Designing a minibinder for a Gcp-like domain

How can a small helical protein grip a surface where greasy side chains lie among hydroxyl groups, amides and positive charges? Covering nonpolar groups is generally favorable, but polar groups lose their water when buried and need new partners. This is the problem posed by a mostly helical site on the Gcp-like domain-containing protein from Candidatus Magasanikbacteria.

The target sequence, possibly one domain of the protein: MKFLLINTSAFDVISLSLFDETTRDDMRIVAHNRELLQSIDTFFTEHGIANTEIGGVMVVVGEGTFTSTRLAVTVANTFAYVQKIPLLPISKEQTNDPQALLPLLLEQPVGRYISATYSAPPSINMTKK

The starting minibinder, 84 residues long: SIKEMKKDLKKFMEEQANFLIKNEKRAEKVVEKMLEKNSKKLASFSDDSDESDFREFALELALDFIEDLADVVEEEEEEARRNN

A model of the two together, with the target as the first chain:
Amino acid sequence: MKFLLINTSAFDVISLSLFDETTRDDMRIVAHNRELLQSIDTFFTEHGIANTEIGGVMVVVGEGTFTSTRLAVTVANTFAYVQKIPLLPISKEQTNDPQALLPLLLEQPVGRYISATYSAPPSINMTKK
Amino acid sequence: SIKEMKKDLKKFMEEQANFLIKNEKRAEKVVEKMLEKNSKKLASFSDDSDESDFREFALELALDFIEDLADVVEEEEEEARRNN
Repeated sequence: MKFLLINTSAFDVISLSLFDETTRDDMRIVAHNRELLQSIDTFFTEHGIANTEIGGVMVVVGEGTFTSTRLAVTVANTFAYVQKIPLLPISKEQTNDPQALLPLLLEQPVGRYISATYSAPPSINMTKK
Repeated sequence: SIKEMKKDLKKFMEEQANFLIKNEKRAEKVVEKMLEKNSKKLASFSDDSDESDFREFALELALDFIEDLADVVEEEEEEARRNN
């Protein structure tokens, strides 16, 4: 079972990771964010992976342009919806070790999508009010 | 059921269009256009159809939809630049 990490936080760069508990393969492409879907298709084809073989998606939020983040989130939401798989928004810093976040990803309820109503990453602080 | 899956797909598409596209009428139109373009294929699925076949189709439709969404967003950004 493989997991997809989508990182469009750097301008004109699409960074993708395909990983499991022990392995990680990365692809970094200088490309406009509109090319995100094409980049994912290329990445999967090069690894012999079908769209249905992805067991969860991580997507970077809180960095990059407002539009690039919303497009990346929309792509991630779509994979989560169609494949009925969990989805986790993460920070740019958390891309350094996505395997450490797999337990958290797998705890996410299927059918819950990321609201990127704001560019900020999800808050982990408990609400005081 | 396939009937509920079609309803869920339409709702999901509407939610993504409204999230990504600023102009409400354009968001509605892109969803309507996608459903109309795929209306025969959607109608070919009945409650007797294999749900996994529908999910495969829904994935391809949703990915095609994202391309249409991106086109509309680029048009909105171009118009914003011209109007300044």

Every structure, gain, loss and tie described here is computed rather than measured. Each mutant is made from the current lead, the best design so far, and compared with it. Edits always refer to the binder.

The first mutant is Leu9Trp + Phe19Leu + Ala70Ile. In binder helix 1, Leu9 touches target Tyr81 and Phe19 touches target Arg70, Val73 and Ala116, with backbone hydrogen bonds to Tyr81 and Arg70 respectively. In binder helix 3, Ala70 grazes target Arg34. Is this mutant predicted to improve on the starting design?

Prediction: No, it is roughly equal. Trp9 keeps the Tyr81 contacts, Leu19 keeps the backbone bond but rests only against Ala116, and Ile70 reaches target Arg34 and Leu71. Gains and losses may cancel, or each may matter little.

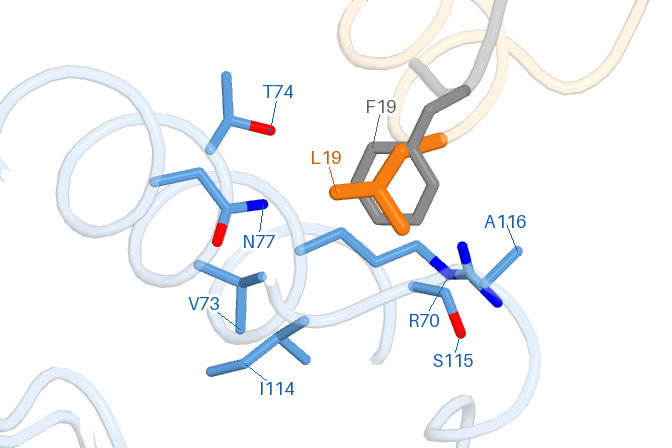
Phe19Leu near target Arg70, Val73 and Ala116, with the old side chain gray, the new one orange and target residues blue. Throughout, dashed lines are the polar contacts of just the one model drawn; the discussion ignores those that don't recur across predictions.

Binder Glu24, in helix 2, has no lasting contact with the target, while Leu59, in helix 3, leans on target Val82. In which direction does Glu24Pro + Leu59Phe push binding?

Prediction: Nowhere; computed binding stays put. Pro24 remains off the interface and Phe59 adds target Phe79, while binder Phe19 loses target Ala116. The added aromatic contact brings no net benefit in this pairing.

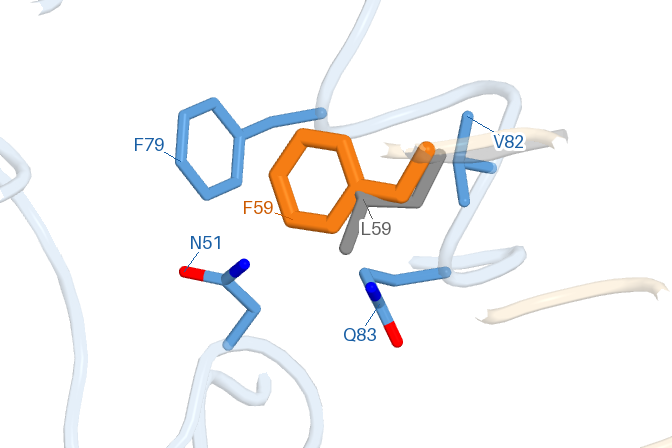
Leu59Phe beside target Phe79 and Val82.

Binder Asp71, in helix 3, forms a salt bridge with target Arg34. Will Asp71Glu let the binder engage the target more strongly?

Prediction: No, about as strongly. The longer Glu71 holds no steady contact, which suggests that this particular salt bridge contributes little.

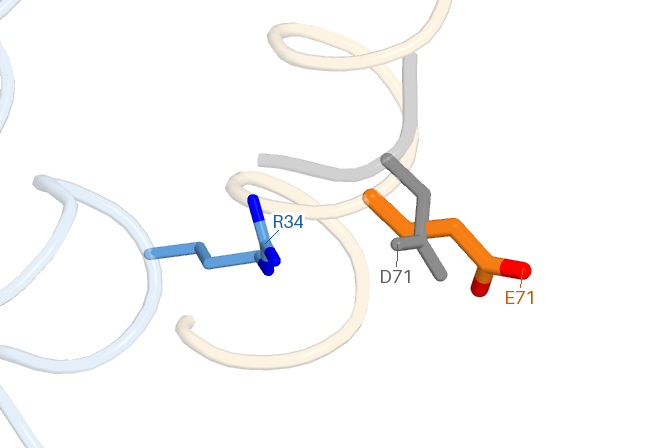
Asp71Glu beside target Arg34.

Leu59Met replaces the branched leucine lying against target Val82 with a flexible, unbranched side chain. Does it reduce the binder's affinity?

Prediction: No, modelled affinity increases, and this mutant becomes the current lead. Met59 still touches Val82, and binder Gln16 settles against target Asn77. Methionine may fit the surface more easily, but the contacts alone do not explain the gain.

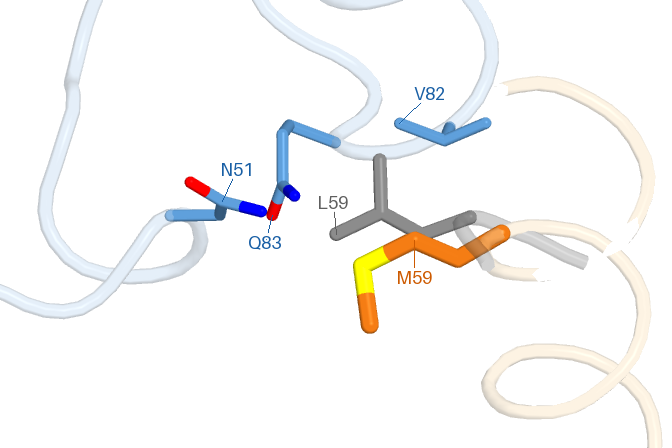
Leu59Met among target Asn51, Val82 and Gln83.

Binder Ala62, in helix 3, only brushes target Thr78 and Val82. Should Ala62Val be avoided?

Prediction: Yes, expected binding drops. Val62 makes firmer contact with Thr78, so the contacts offer no clear cause. Touching more of the target does not guarantee a better fit.

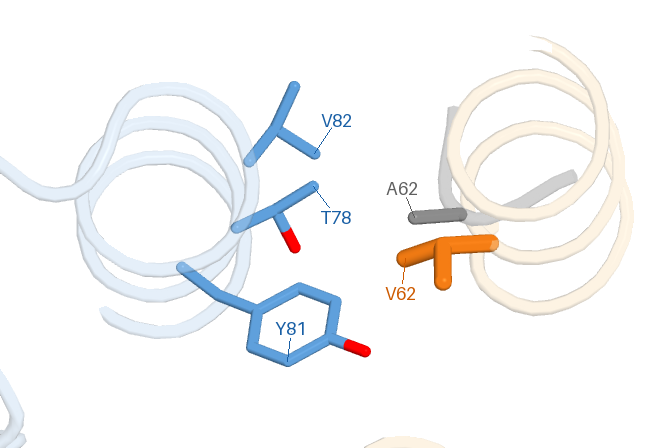
Ala62Val near target Thr78, Tyr81 and Val82.

In the current lead, Phe19 lies against target Arg70, Val73 and Ser115. On binder helix 3, Leu63 touches target Leu37 and Glu75 has no regular partner. Is Phe19Leu + Leu63Phe + Glu75Ile predicted to be an improvement?

Prediction: Yes, an improvement, and all three edits are carried forward. Leu19 retains the backbone hydrogen bond to Arg70 and meets target Ala116, Phe63 spans target Leu37, Thr78 and Phe79, and Ile75 stays clear of the target. The ring at position 63 plausibly covers this largely nonpolar patch better, although no single edit can be credited.

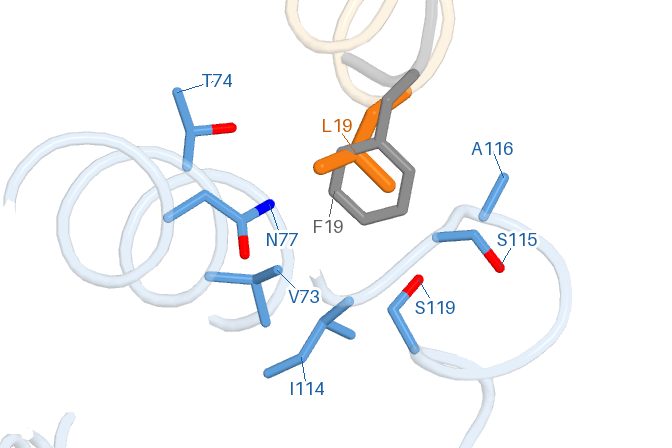
Phe19Leu near target Val73, Ser115 and Ala116.

Binder Gln16, in helix 1, sits against target Thr74 and Asn77 and hydrogen-bonds to the latter. In which direction does Gln16Ser push binding?

Prediction: Downward, by a large margin. Ser16 has no stable contact. Binder Lys22 also loses target Phe66, and binder Glu67 and Ala70 lose target Arg34. Serine can form hydrogen bonds, but it is probably too short to reach where the glutamine amide does.

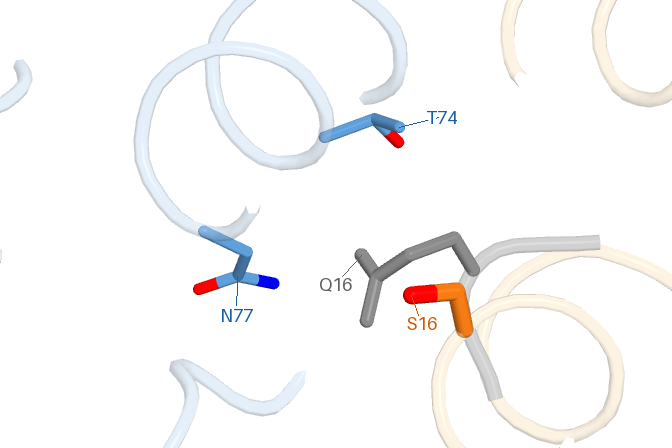
Gln16Ser facing target Thr74 and Asn77.

Binder Leu19 touches target Ala116 and has a backbone bond to target Arg70, while Phe63 covers target Leu37, Thr78 and Phe79. Will Leu19Tyr + Phe63Ile let the binder engage more strongly?

Prediction: No, far less strongly. Tyr19 keeps the backbone bond and meets target Arg70, Val73 and Ser115, much as phenylalanine does. Ile63 retains only Leu37, and binder Glu67 loses its salt bridge to target Arg34. Reduced coverage at position 63 is a likely contributor, but the tyrosine may share the blame.

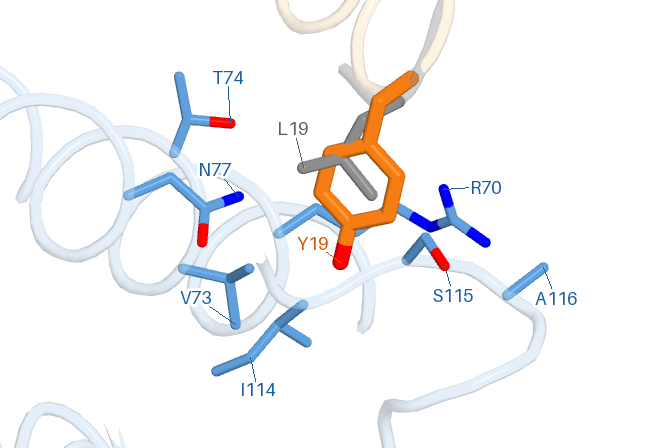
Leu19Tyr near target Arg70, Val73 and Ser115.

Binder Glu74, in helix 3, lies along target Arg34 and forms a salt bridge with it. Does Glu74Ile reduce affinity?

Prediction: Yes, computed affinity falls sharply. Ile74 finds no lasting partner, and binder Ala70 also parts from Arg34. A long acidic side chain appears to suit this spot because it offers the arginine both contact and an opposite charge.

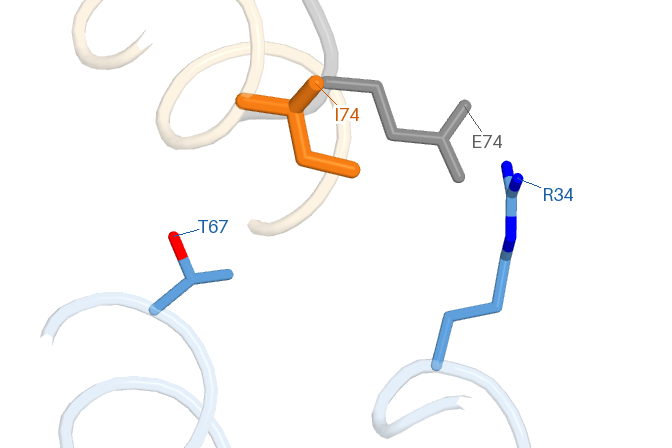
Glu74Ile near target Arg34 and Thr67.

Binder Ile21 sits in a loop without steady target contact, and binder Ala70 touches target Arg34. Should Ile21Val + Ala70Leu be avoided?

Prediction: No, it boosts modelled binding, and both edits join the current lead. Val21 stays off the interface, while Leu70 contacts target Arg34 and Leu71. Binder Met5 gains target Tyr81 and Lys84, and binder Arg55 gains target Gln83, although Lys22 and Phe63 of the binder lose contacts. Leucine may fill space that alanine leaves empty. Its effect is not isolated, however, and Ile70 makes the same contacts in the first mutant without a net gain.

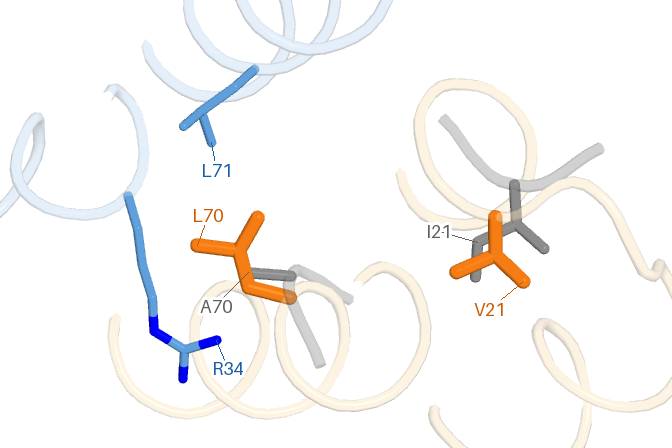
Ile21Val + Ala70Leu, with target Arg34 and Leu71.

Binder Glu67, in helix 3, forms a salt bridge with target Arg34. Is the charge reversal Glu67Arg predicted to improve on the current lead?

Prediction: No, it is a step backward. Arg67 merely skims target Leu37. Contacts also shift along binder helix 1, where Met5 and Leu9 lose their backbone bonds to target Tyr81 while Leu19 gains contact with target Arg70 and Val73. This wider rearrangement may matter more than the lost bridge.

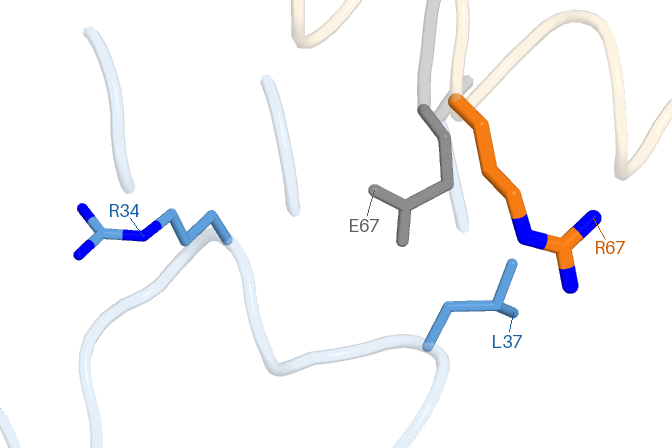
Glu67Arg near target Arg34 and Leu37.

Binder Ala62 now makes only glancing contact with target Thr78. In which direction does Ala62Ile push binding?

Prediction: Upward, and the edit is kept. Ile62 rests against target Thr78 and Tyr81. Binder Phe63 regains target Thr78 and Phe79, and binder Met59 reaches target Gln83, while some neighboring contacts lapse. Since valine here is unfavorable, the gain probably reflects how this stretch of helix settles more than greasiness alone.

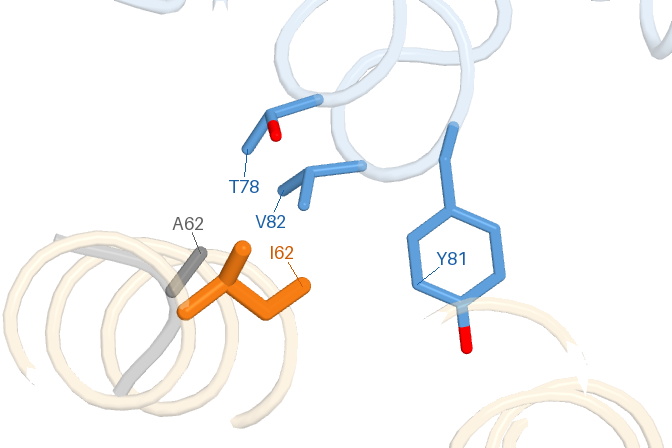
Ala62Ile near target Thr78, Tyr81 and Val82.

Binder Met5, in helix 1, has a backbone hydrogen bond to target Tyr81 and touches target Lys84. Will Met5Glu let the binder engage more strongly?

Prediction: No, about as strongly. Glu5 keeps the backbone bond but loses Lys84, forming no salt bridge despite the opposite charges. The methionine side chain seems to add little.

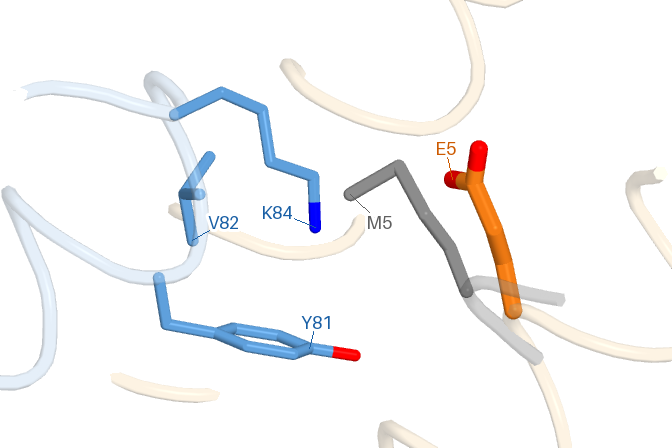
Met5Glu near target Tyr81 and Lys84.

Binder Leu20, in helix 1, nestles among target Arg70, Leu71 and Thr74. Does Leu20Glu reduce affinity?

Prediction: Yes, expected affinity decreases greatly. Glu20 touches Arg70 and makes a backbone hydrogen bond to it, but gives up Leu71 and Thr74. Binder Met5, Met59 and Phe63 lose contacts too. Placing a carboxylate against this partly nonpolar surface is probably costly, even with an arginine nearby.

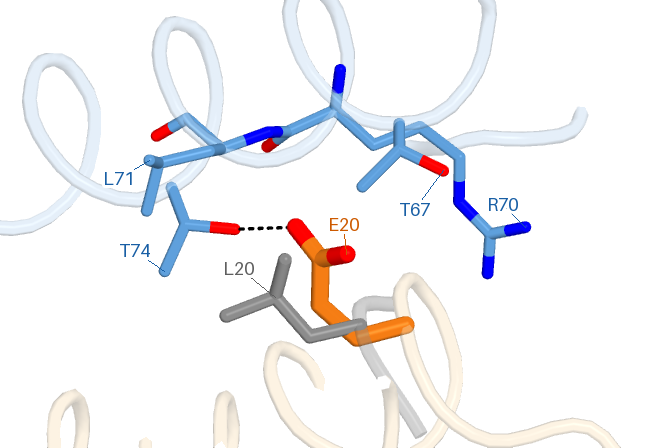
Leu20Glu among target Arg70, Leu71 and Thr74.

Binder Asp8, in helix 1, grazes target Tyr81, Leu20 occupies the patch at target Arg70, Leu71 and Thr74, and Glu67 pairs with target Arg34. Should Asp8Phe + Leu20Lys + Glu67Gly be avoided?

Prediction: Yes, computed binding drops steeply. The binder cannot be placed reliably on the target, so its new contacts are unknown. Another charge at position 20 is a plausible cause, and glycine may loosen helix 3, but the three effects cannot be separated.

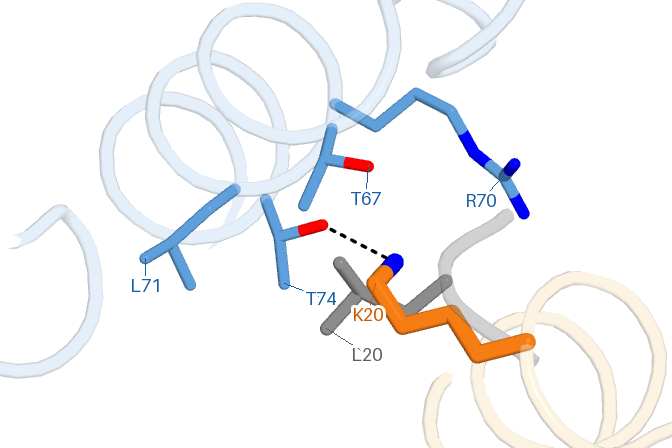
Leu20Lys with target Arg70, Leu71 and Thr74.

Binder Asp64, in helix 3, has no consistent target contact. Is Asp64Glu predicted to be an improvement?

Prediction: No, it is roughly equal. Glu64 also stays out of contact, so the target presumably sees little difference between the two acids.

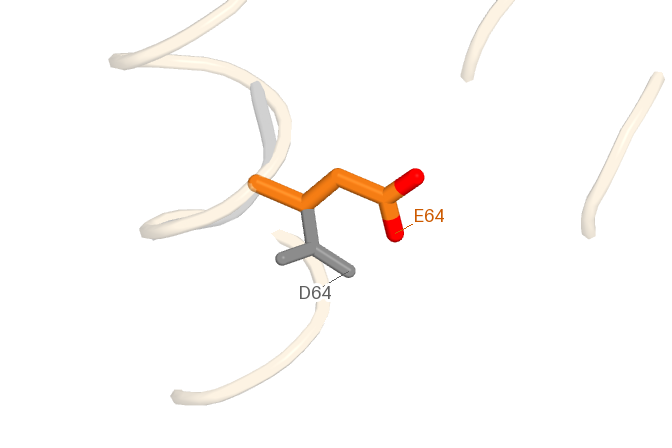
Asp64Glu, with no target residue close enough to be drawn.

Binder Ile62 lies against target Thr78 and Tyr81. In which direction does the polar replacement Ile62Asn push binding?

Prediction: Nowhere; modelled binding holds level, and the current lead keeps Ile62. Asn62 retains Thr78 but loses Tyr81, while binder Ala58, Ile66 and Glu67 gain target Val82, Val75 and Leu37 respectively. These shifts may compensate, and a nonpolar side chain does not seem essential here.

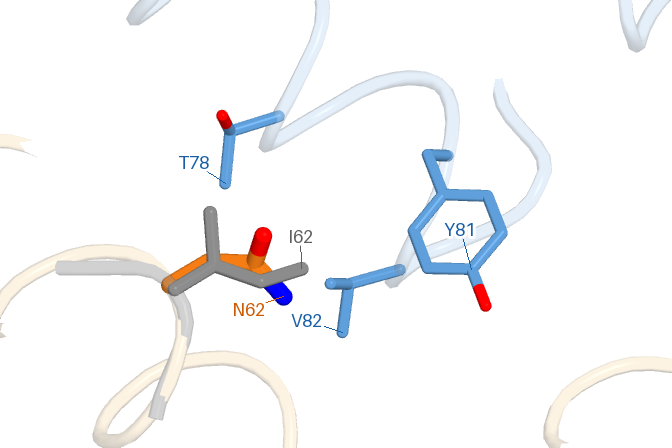
Ile62Asn near target Thr78, Tyr81 and Val82.

Binder Glu67 still holds its salt bridge to target Arg34. Will Glu67Lys let the binder engage more strongly?

Prediction: No, about as strongly. Lys67 trades the bridge for contact with target Leu37, and binder Leu70 gains a backbone hydrogen bond to Arg34. Positive charge alone is therefore unlikely to explain the setback with arginine at this position.

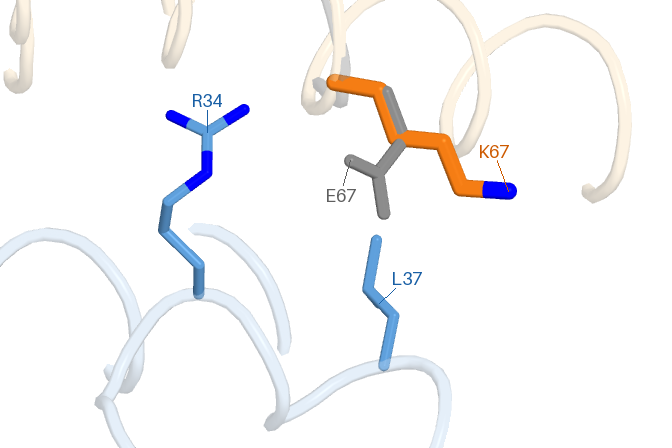
Glu67Lys near target Arg34 and Leu37.

The best design overall carries Phe19Leu + Ile21Val + Leu59Met + Ala62Ile + Leu63Phe + Ala70Leu + Glu75Ile. It is predicted to bind far better than the starting design, and its interface is modelled with confidence.

Its sequence: SIKEMKKDLKKFMEEQANLLVKNEKRAEKVVEKMLEKNSKKLASFSDDSDESDFREFAMELIFDFIEDLLDVVEIEEEEARRNN

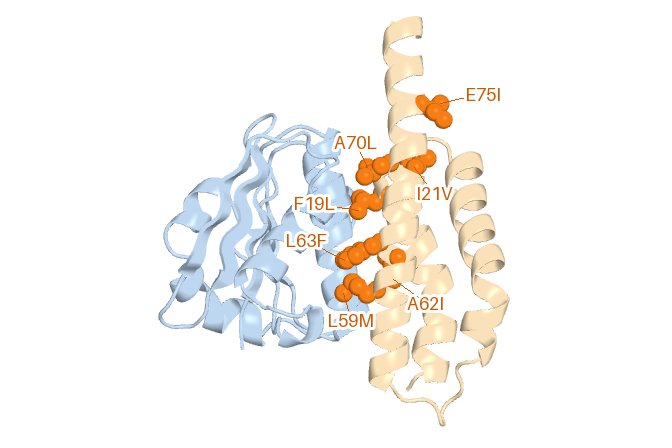
The whole final complex, with the target pale blue, the binder pale orange and the side chains that differ from the start shown as orange spheres.

The predictions favor a binder that lays helices 1 and 3 across this site. On helix 1, they favor the long amide of Gln16 at target Thr74 and Asn77, and nonpolar Leu20 against target Arg70, Leu71 and Thr74. Binder Leu9 and Phe12 cover the area around target Tyr81, though Phe12 is untested, and binder Leu19 sits by target Ser115 and Ala116.

On helix 3, they favor flexible Met59 near target Val82, Ile62 at target Thr78 (with asparagine about as good), and acidic Glu74 paired with target Arg34. Aromatic Phe63 over target Leu37, Thr78 and Phe79 and aliphatic Leu70 beside target Arg34 and Leu71 also look useful, though both arrive with other edits. The salt bridges from binder Glu67 and Asp71 appear more dispensable than that from Glu74.

The predictions argue against shortening the binder's Gln16, charging position 20, replacing the acid at 74 with a nonpolar group, placing valine at 62 or arginine at 67, and combining tyrosine at 19 with isoleucine at 63.